Scientist: A phenylalanine on one of the target's strands stands out at this site, with a histidine, a glutamate and a lysine just before it. The protein is a peptidase S24/S26A/S26B/S26C domain-containing protein from Novosphingobium resinovorum, or possibly one domain of it.

The target sequence is: MGPGTNIDDYVEEGTYKFDPDMLSRLTRAPHEKLFVARGDGDSMFPTLMNDDTVVIDTTQRVVNLRDRIWACSIHGAGAIKRLRPAADGKVEIISDNPAVKDDLVDATDIHIVGRVIWLGRRV

The starting nanobody is: EVQLVESGGGLVQPGGSLRLSCAASGRTFIDLKYGWFRQAPGKGRELVASILALLNATYYPDSVEGRFTISRDNAKRMVYLQMNSLRAEDTAVYYCAAADIDQDIEDADYWGQGTQVTVSS

A model of the two together, with the target as the first chain:
Amino acid sequence: MGPGTNIDDYVEEGTYKFDPDMLSRLTRAPHEKLFVARGDGDSMFPTLMNDDTVVIDTTQRVVNLRDRIWACSIHGAGAIKRLRPAADGKVEIISDNPAVKDDLVDATDIHIVGRVIWLGRRV
Amino acid sequence: EVQLVESGGGLVQPGGSLRLSCAASGRTFIDLKYGWFRQAPGKGRELVASILALLNATYYPDSVEGRFTISRDNAKRMVYLQMNSLRAEDTAVYYCAAADIDQDIEDADYWGQGTQVTVSS
């Protein structure tokens, strides 16, 4: 649970309510364009673990910053990966788990859903 | 082309529950975002839930405060809205909408015909 000035009993089984002021410090996007998902799989271990809460800012869909974490579709499958722009219109797909190989794809083979702006973990 | 058909509306007492369904046909279901909107008489249309089907990622405005849950079944091409603890102010026509992943759900091109939900004692 991250810090918040107005967090009371908003954390329910299977749902999170975020402090609006915290979200405003993370992004200028309207809240209806911020989506909540749960981490699934281990390719981003230890950065992202199974059942972590992920907030996705869908107003940011251009991979123009190195080494940010993005929600995307790769070959029709949803994924959360660190992406790095590369030469010749390509994008590196970086798995933070060293046991998972990185990949290099044409930018046209990946559909960007949004930028991951927050990760949270129940402990 | 996407076609959306809502069902499950009706009359319910305050505190009751309803589950709305939205059947999607046409284009690939997984690549779209879906939303439930409602419009009460004399009011503007408002978003009450949305989902990115690809990632099962959701958004809810504060007004539904944990009472509504959007979900989807990718194999059946269905989007659902579970409405619990219903109040008189939830009375409205409820619409299912769909948009491409790179559009805002508020600007959706695909809309259902709507289903009436009436909460009255």

Colleague: We number each chain sequentially, without an antibody scheme, which makes that phenylalanine F35. Every structure and outcome here is computed, not measured.

Scientist: The first design combines Y59K and D104Y. The binder's Y59, in CDR2, rests against target H31, E32 and F35, and D104, in CDR3, forms a salt bridge with target K33. Do they make it a weaker binder?

Colleague: Yes, far weaker in the prediction, with no reliable pose. Losing either the aromatic ring or the charge pair could explain it. The starting sequence remains the working design.

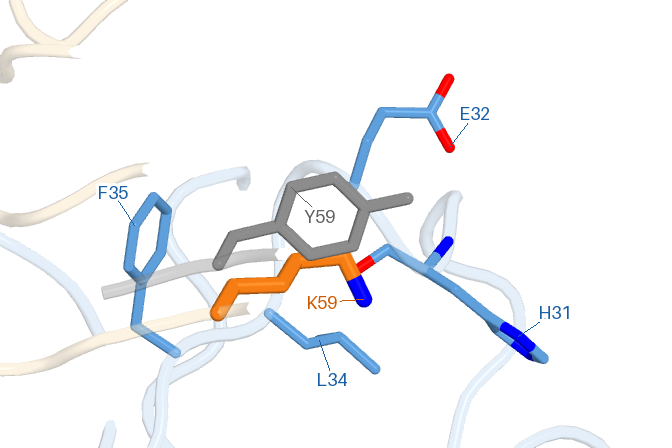
Y59K beside target H31, E32 and F35, with the old side chain gray, the new one orange and target residues blue. Each close-up shows one of several predicted models, with close polar atoms joined by dashes; the discussion ignores those that don't recur across predictions.

Scientist: Next are L52S and D102Y. L52, in CDR2, leans on target F35, and D102, in CDR3, has a backbone hydrogen bond to target R61. True or false: binding changes very little.

Colleague: False; predicted binding deteriorates sharply, and no placement is trustworthy. Serine probably covers F35 poorly, while tyrosine removes a negative charge near an arginine. Their effects can't be separated.

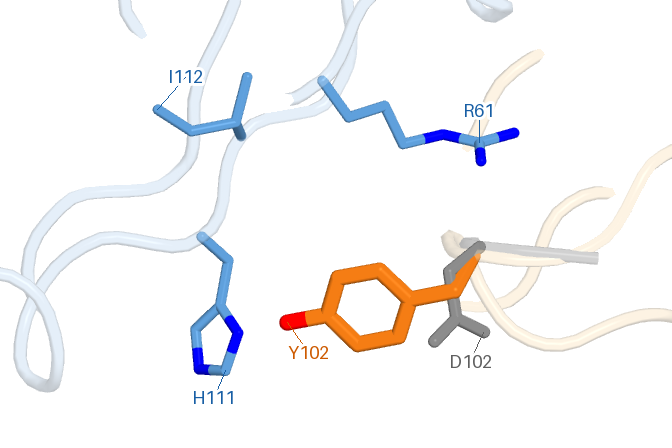
D102Y, laid onto the earlier pose, near target R61, H111 and I112.

Scientist: Take L55P with Y59R. L55, in CDR2, touches target G78 and V113, and Y59 lies against target H31, E32 and F35. Is affinity enhanced?

Colleague: No, it is predicted to be greatly diminished, with the pose uncertain. Proline may distort the loop, and arginine may be a poor substitute for the ring.

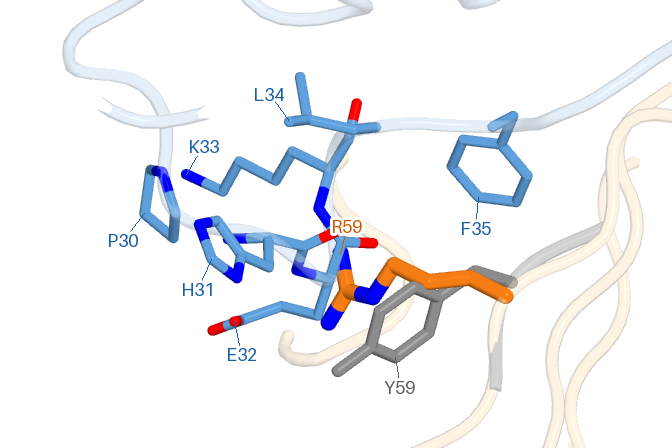
Y59R, laid onto the earlier pose, near target H31, E32 and F35.

Scientist: Give me a call on I30T in CDR1 with E106L in CDR3. Neither original residue touches the target consistently. Keep, cut or indifferent?

Colleague: Keep; modelled binding improves, and this becomes the working design. The pose shifts, T30 grazes target G76, and L106 settles against target E32. The binder's D102 gains a salt bridge with target R61, though its D104 comes close to the like-charged target E32. Removing a glutamate near E32 plausibly eases repulsion, but neither mutation can take sole credit.

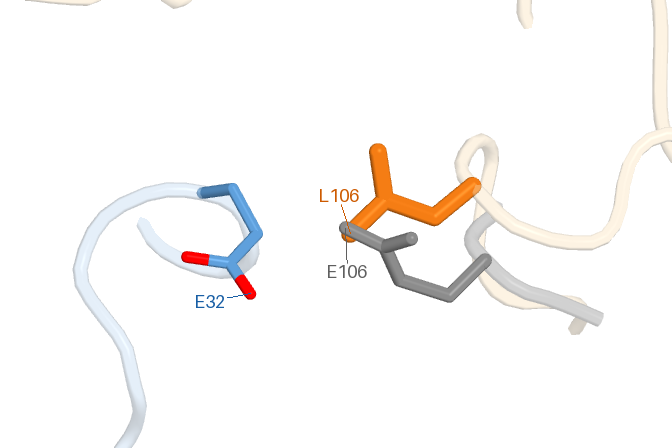
E106L beside target E32.

Scientist: What about A99I, in CDR3? The alanine has no steady contact with the target. By your best estimate, does it strengthen, weaken or preserve binding?

Colleague: Strengthens, by this estimate, so it joins I30T and E106L in the working design. I99 makes no steady contact either, but the binder's own K33 and S50 pick up contacts with target F35. The larger side chain may brace the binding surface from within, though the contacts don't establish that.

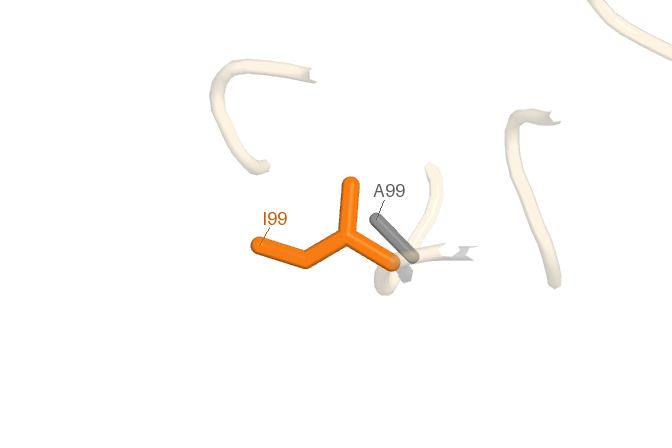
A99I, with no target residue close enough to be drawn.

Scientist: Now L54I with N56G, both in CDR2. L54 sits against target S73 and G78, and N56 only brushes target V36 and A37. Is this an improvement on the working design?

Colleague: No, a predicted step backward. The pose moves, I54 meets target A77 and G78, and G56 skims only target V36. Binder L55 reaches target A71, but binder K33 leaves target F35, and D104 stops packing against target K33. Glycine might loosen the loop, although this pair alone can't show that.

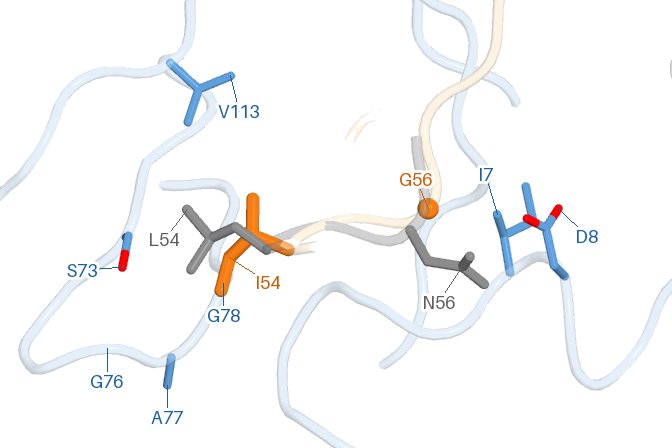
L54I and N56G, with target S73, A77, G78 and V113.

Scientist: Suppose L54I comes with Y34M instead. Y34, in CDR1, has no steady target contact, while L54 touches target S73 and G78. Does that weaken the binder?

Colleague: Yes, the model makes it much weaker. I54 lies against target G78 and V113, and M34 stays clear of the target. Binder I101 gains target H111, and D102 trades packing on target R61 for a backbone hydrogen bond. These changes hardly explain so large a drop; perhaps Y34 supports the loops internally.

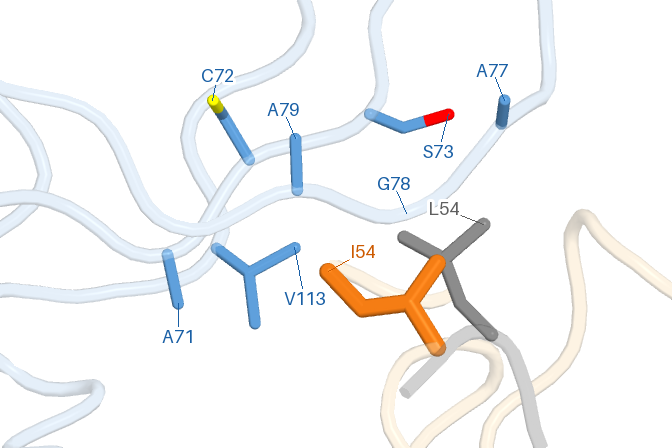
L54I near target S73, G78 and V113.

Scientist: Consider I51A and Y59S. I51, in CDR2, just grazes target F35, and Y59 covers target H31, E32 and F35. True or false: binding hardly changes.

Colleague: False; computed binding falls steeply, and no dependable pose emerges. Both side chains shrink, which probably removes packing at the interface, within the nanobody, or both.

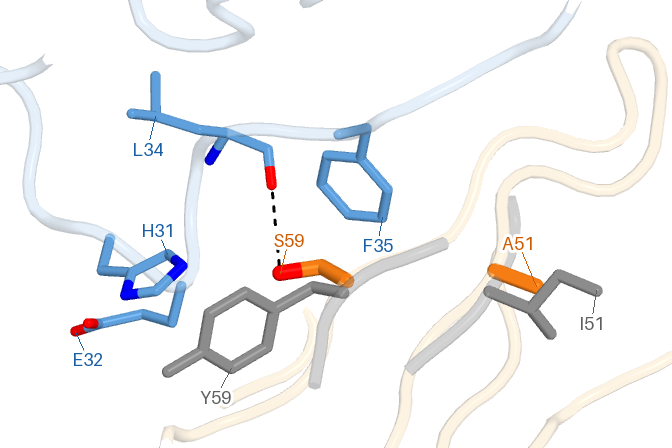
Y59S and I51A, near target H31, E32 and F35.

Scientist: Then S50R with Y59H. S50, in CDR2, touches target F35, as Y59 does along with target H31 and E32. Does this design show enhanced affinity?

Colleague: No, expected affinity is far lower, and the binder can't be placed with confidence. Arginine may be too bulky for the serine's space, and histidine is smaller and more polar than tyrosine. Either could be responsible.

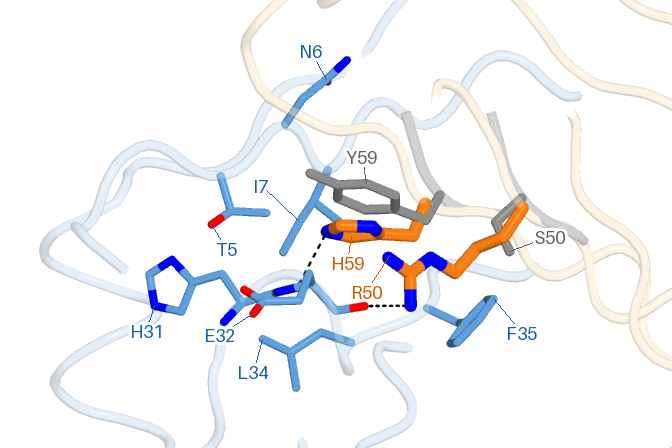
Y59H and S50R, near target H31, E32 and F35.

Scientist: Your call on L54N alone, replacing the leucine against target S73 and G78: keep, cut or indifferent?

Colleague: Cut; predicted binding worsens greatly. N54 hydrogen-bonds to target S73 and still touches G78, and binder T30 hydrogen-bonds to the backbone of target G76. Meanwhile, D104 loses its packing against target K33. This spot seems to prefer a nonpolar side chain, perhaps because the new bonds don't repay the cost of taking an amide out of water.

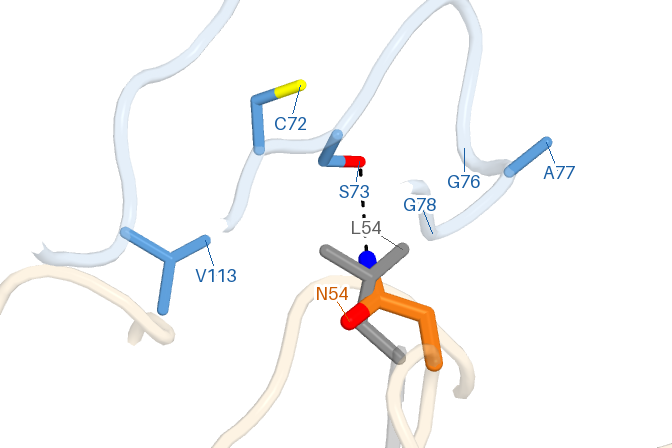
L54N near target S73, G76 and G78.

Scientist: And L54N together with N56V? L54 contacts target S73 and G78, and N56 lightly touches target V36 and A37. Would you estimate that this strengthens, weakens or preserves binding?

Colleague: Weakens it severely, by this estimate, leaving no credible pose. L54N is already costly alone, so all we learn about valine is that it offers no rescue.

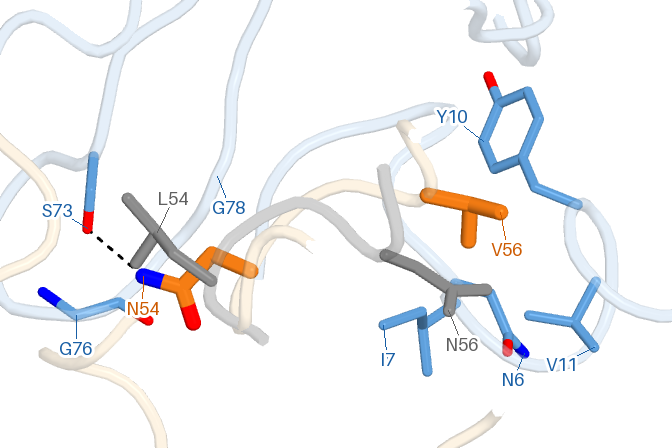
L54N and N56V, with target I7, S73 and G78.

Scientist: Next, L52E and I101L. L52 rests on target F35, and I101, in CDR3, on target V113. Is this predicted to improve on the working design?

Colleague: No, it is a large predicted step backward, without a settled pose. A charged carboxylate is likely a poor partner for the phenylalanine ring, though the mutation at 101 may contribute.

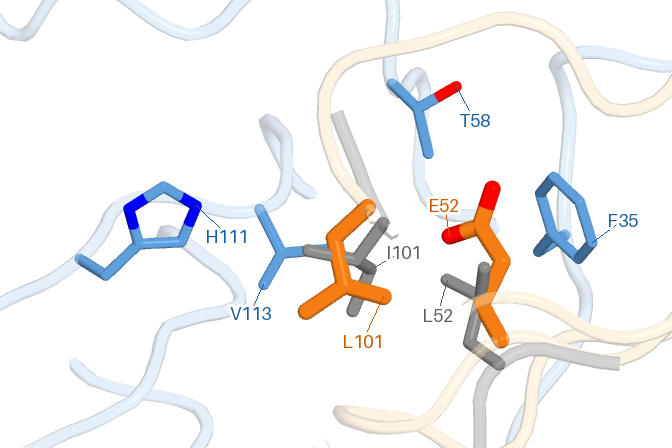
L52E and I101L, laid onto the earlier pose, near target F35, H111 and V113.

Scientist: What about L54I by itself, again replacing the leucine at target S73 and G78? Is the binder weaker?

Colleague: Not weaker, just about equivalent in the model, so the working design keeps leucine. I54 contacts target A77 and G78, and L55 gains target A71. Isoleucine apparently preserves the nonpolar packing this spot needs. That points to N56G and Y34M, alone or through their pairing with L54I, as the source of those earlier losses.

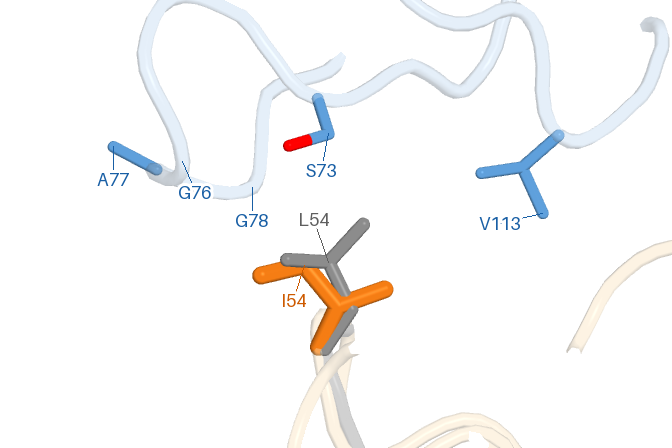
L54I, with the old binder laid onto the new pose, near target S73, A77 and G78.

Scientist: Now I51W and L55I. I51 makes glancing contact with target F35, and L55 lies against target G78 and V113. True or false: binding stays much the same.

Colleague: False; modelled binding deteriorates badly, and the pose is unreliable. Tryptophan may overfill the space at 51, or isoleucine's branch near the backbone may fit poorly at 55.

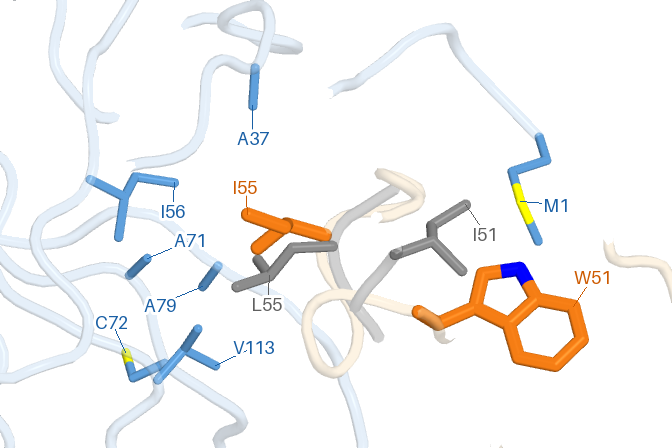
L55I and I51W, with target A37, A71 and V113.

Scientist: Take N56Q with Y59W. N56 brushes target V36 and A37, and Y59 packs against target H31, E32 and F35. Is affinity enhanced?

Colleague: No, it is predicted to diminish. Q56 keeps the light contacts, while W59 keeps the tyrosine's partners and adds a hydrogen bond to the backbone of target H31. Binder E65 reaches target K17, but L55 swaps target V113 for A71, and D104 no longer packs against target K33. Unlike the other replacements at 59, tryptophan comes with a defined pose, hinting that a large aromatic ring suits this patch.

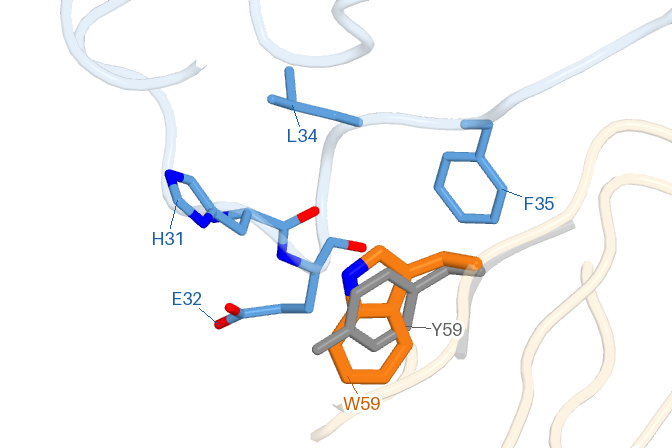
Y59W beside target H31, E32 and F35.

Scientist: Give me a call on I51V with I101L. I51 skims target F35, and I101 presses on target V113. Keep, cut or indifferent?

Colleague: Cut; computed binding worsens. V51 still skims F35, but L101 only grazes target H111, and both it and L55 lose target V113. D102's salt bridge with target R61 gives way to a backbone hydrogen bond, and binder K33 leaves target F35. Isoleucine's shape at 101 may matter, though I51V could share the blame.

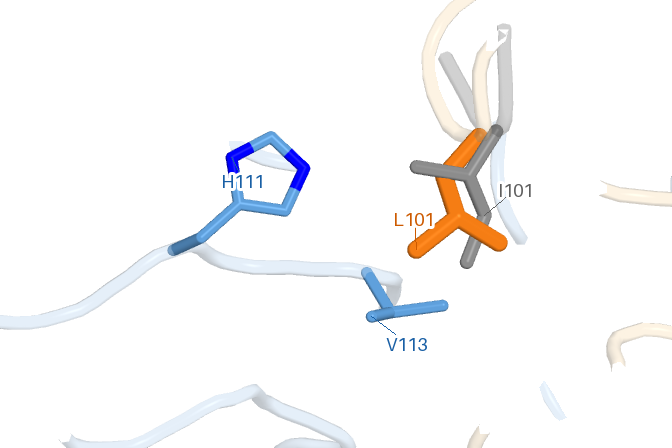
I101L near target H111 and V113.

Scientist: Which design is best overall?

Colleague: The one carrying I30T, A99I and E106L. It is predicted to bind far better than the start, with moderate confidence in the interface.

Its sequence is: EVQLVESGGGLVQPGGSLRLSCAASGRTFTDLKYGWFRQAPGKGRELVASILALLNATYYPDSVEGRFTISRDNAKRMVYLQMNSLRAEDTAVYYCAAIDIDQDILDADYWGQGTQVTVSS

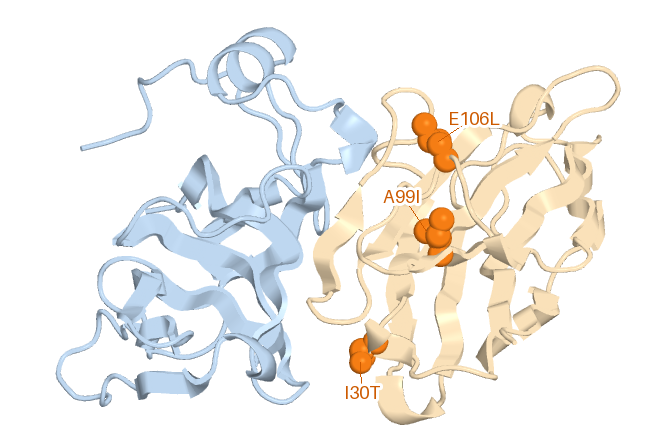
The final complex, with the target pale blue, the binder pale orange and side chains that differ from the start as orange spheres.

Scientist: So what does this target want from a binder?

Colleague: The predictions favor close packing around target F35, supplied by binder K33, S50, L52, A57 and Y59, with the backbone of binder T58 hydrogen-bonded to target V36. That suggests a small residue at 50, a nonpolar one at 52 and a large aromatic at 59. Around target G78 and V113, they favor aliphatic side chains: leucine or isoleucine at 54, with L55 and I101 retained. Binder D102 and D104 provide salt bridges to target R61 and K33. Isoleucine at 99 appears to help indirectly, and T30 and L106 are favored as a pair.

They argue against asparagine at 54, even with its hydrogen bond, and more tentatively against charged side chains replacing those around target F35, glutamate at 106, and changes to Y34, I51 or N56. Most mutations come in pairs, so the evidence is clearest at 54 and 99.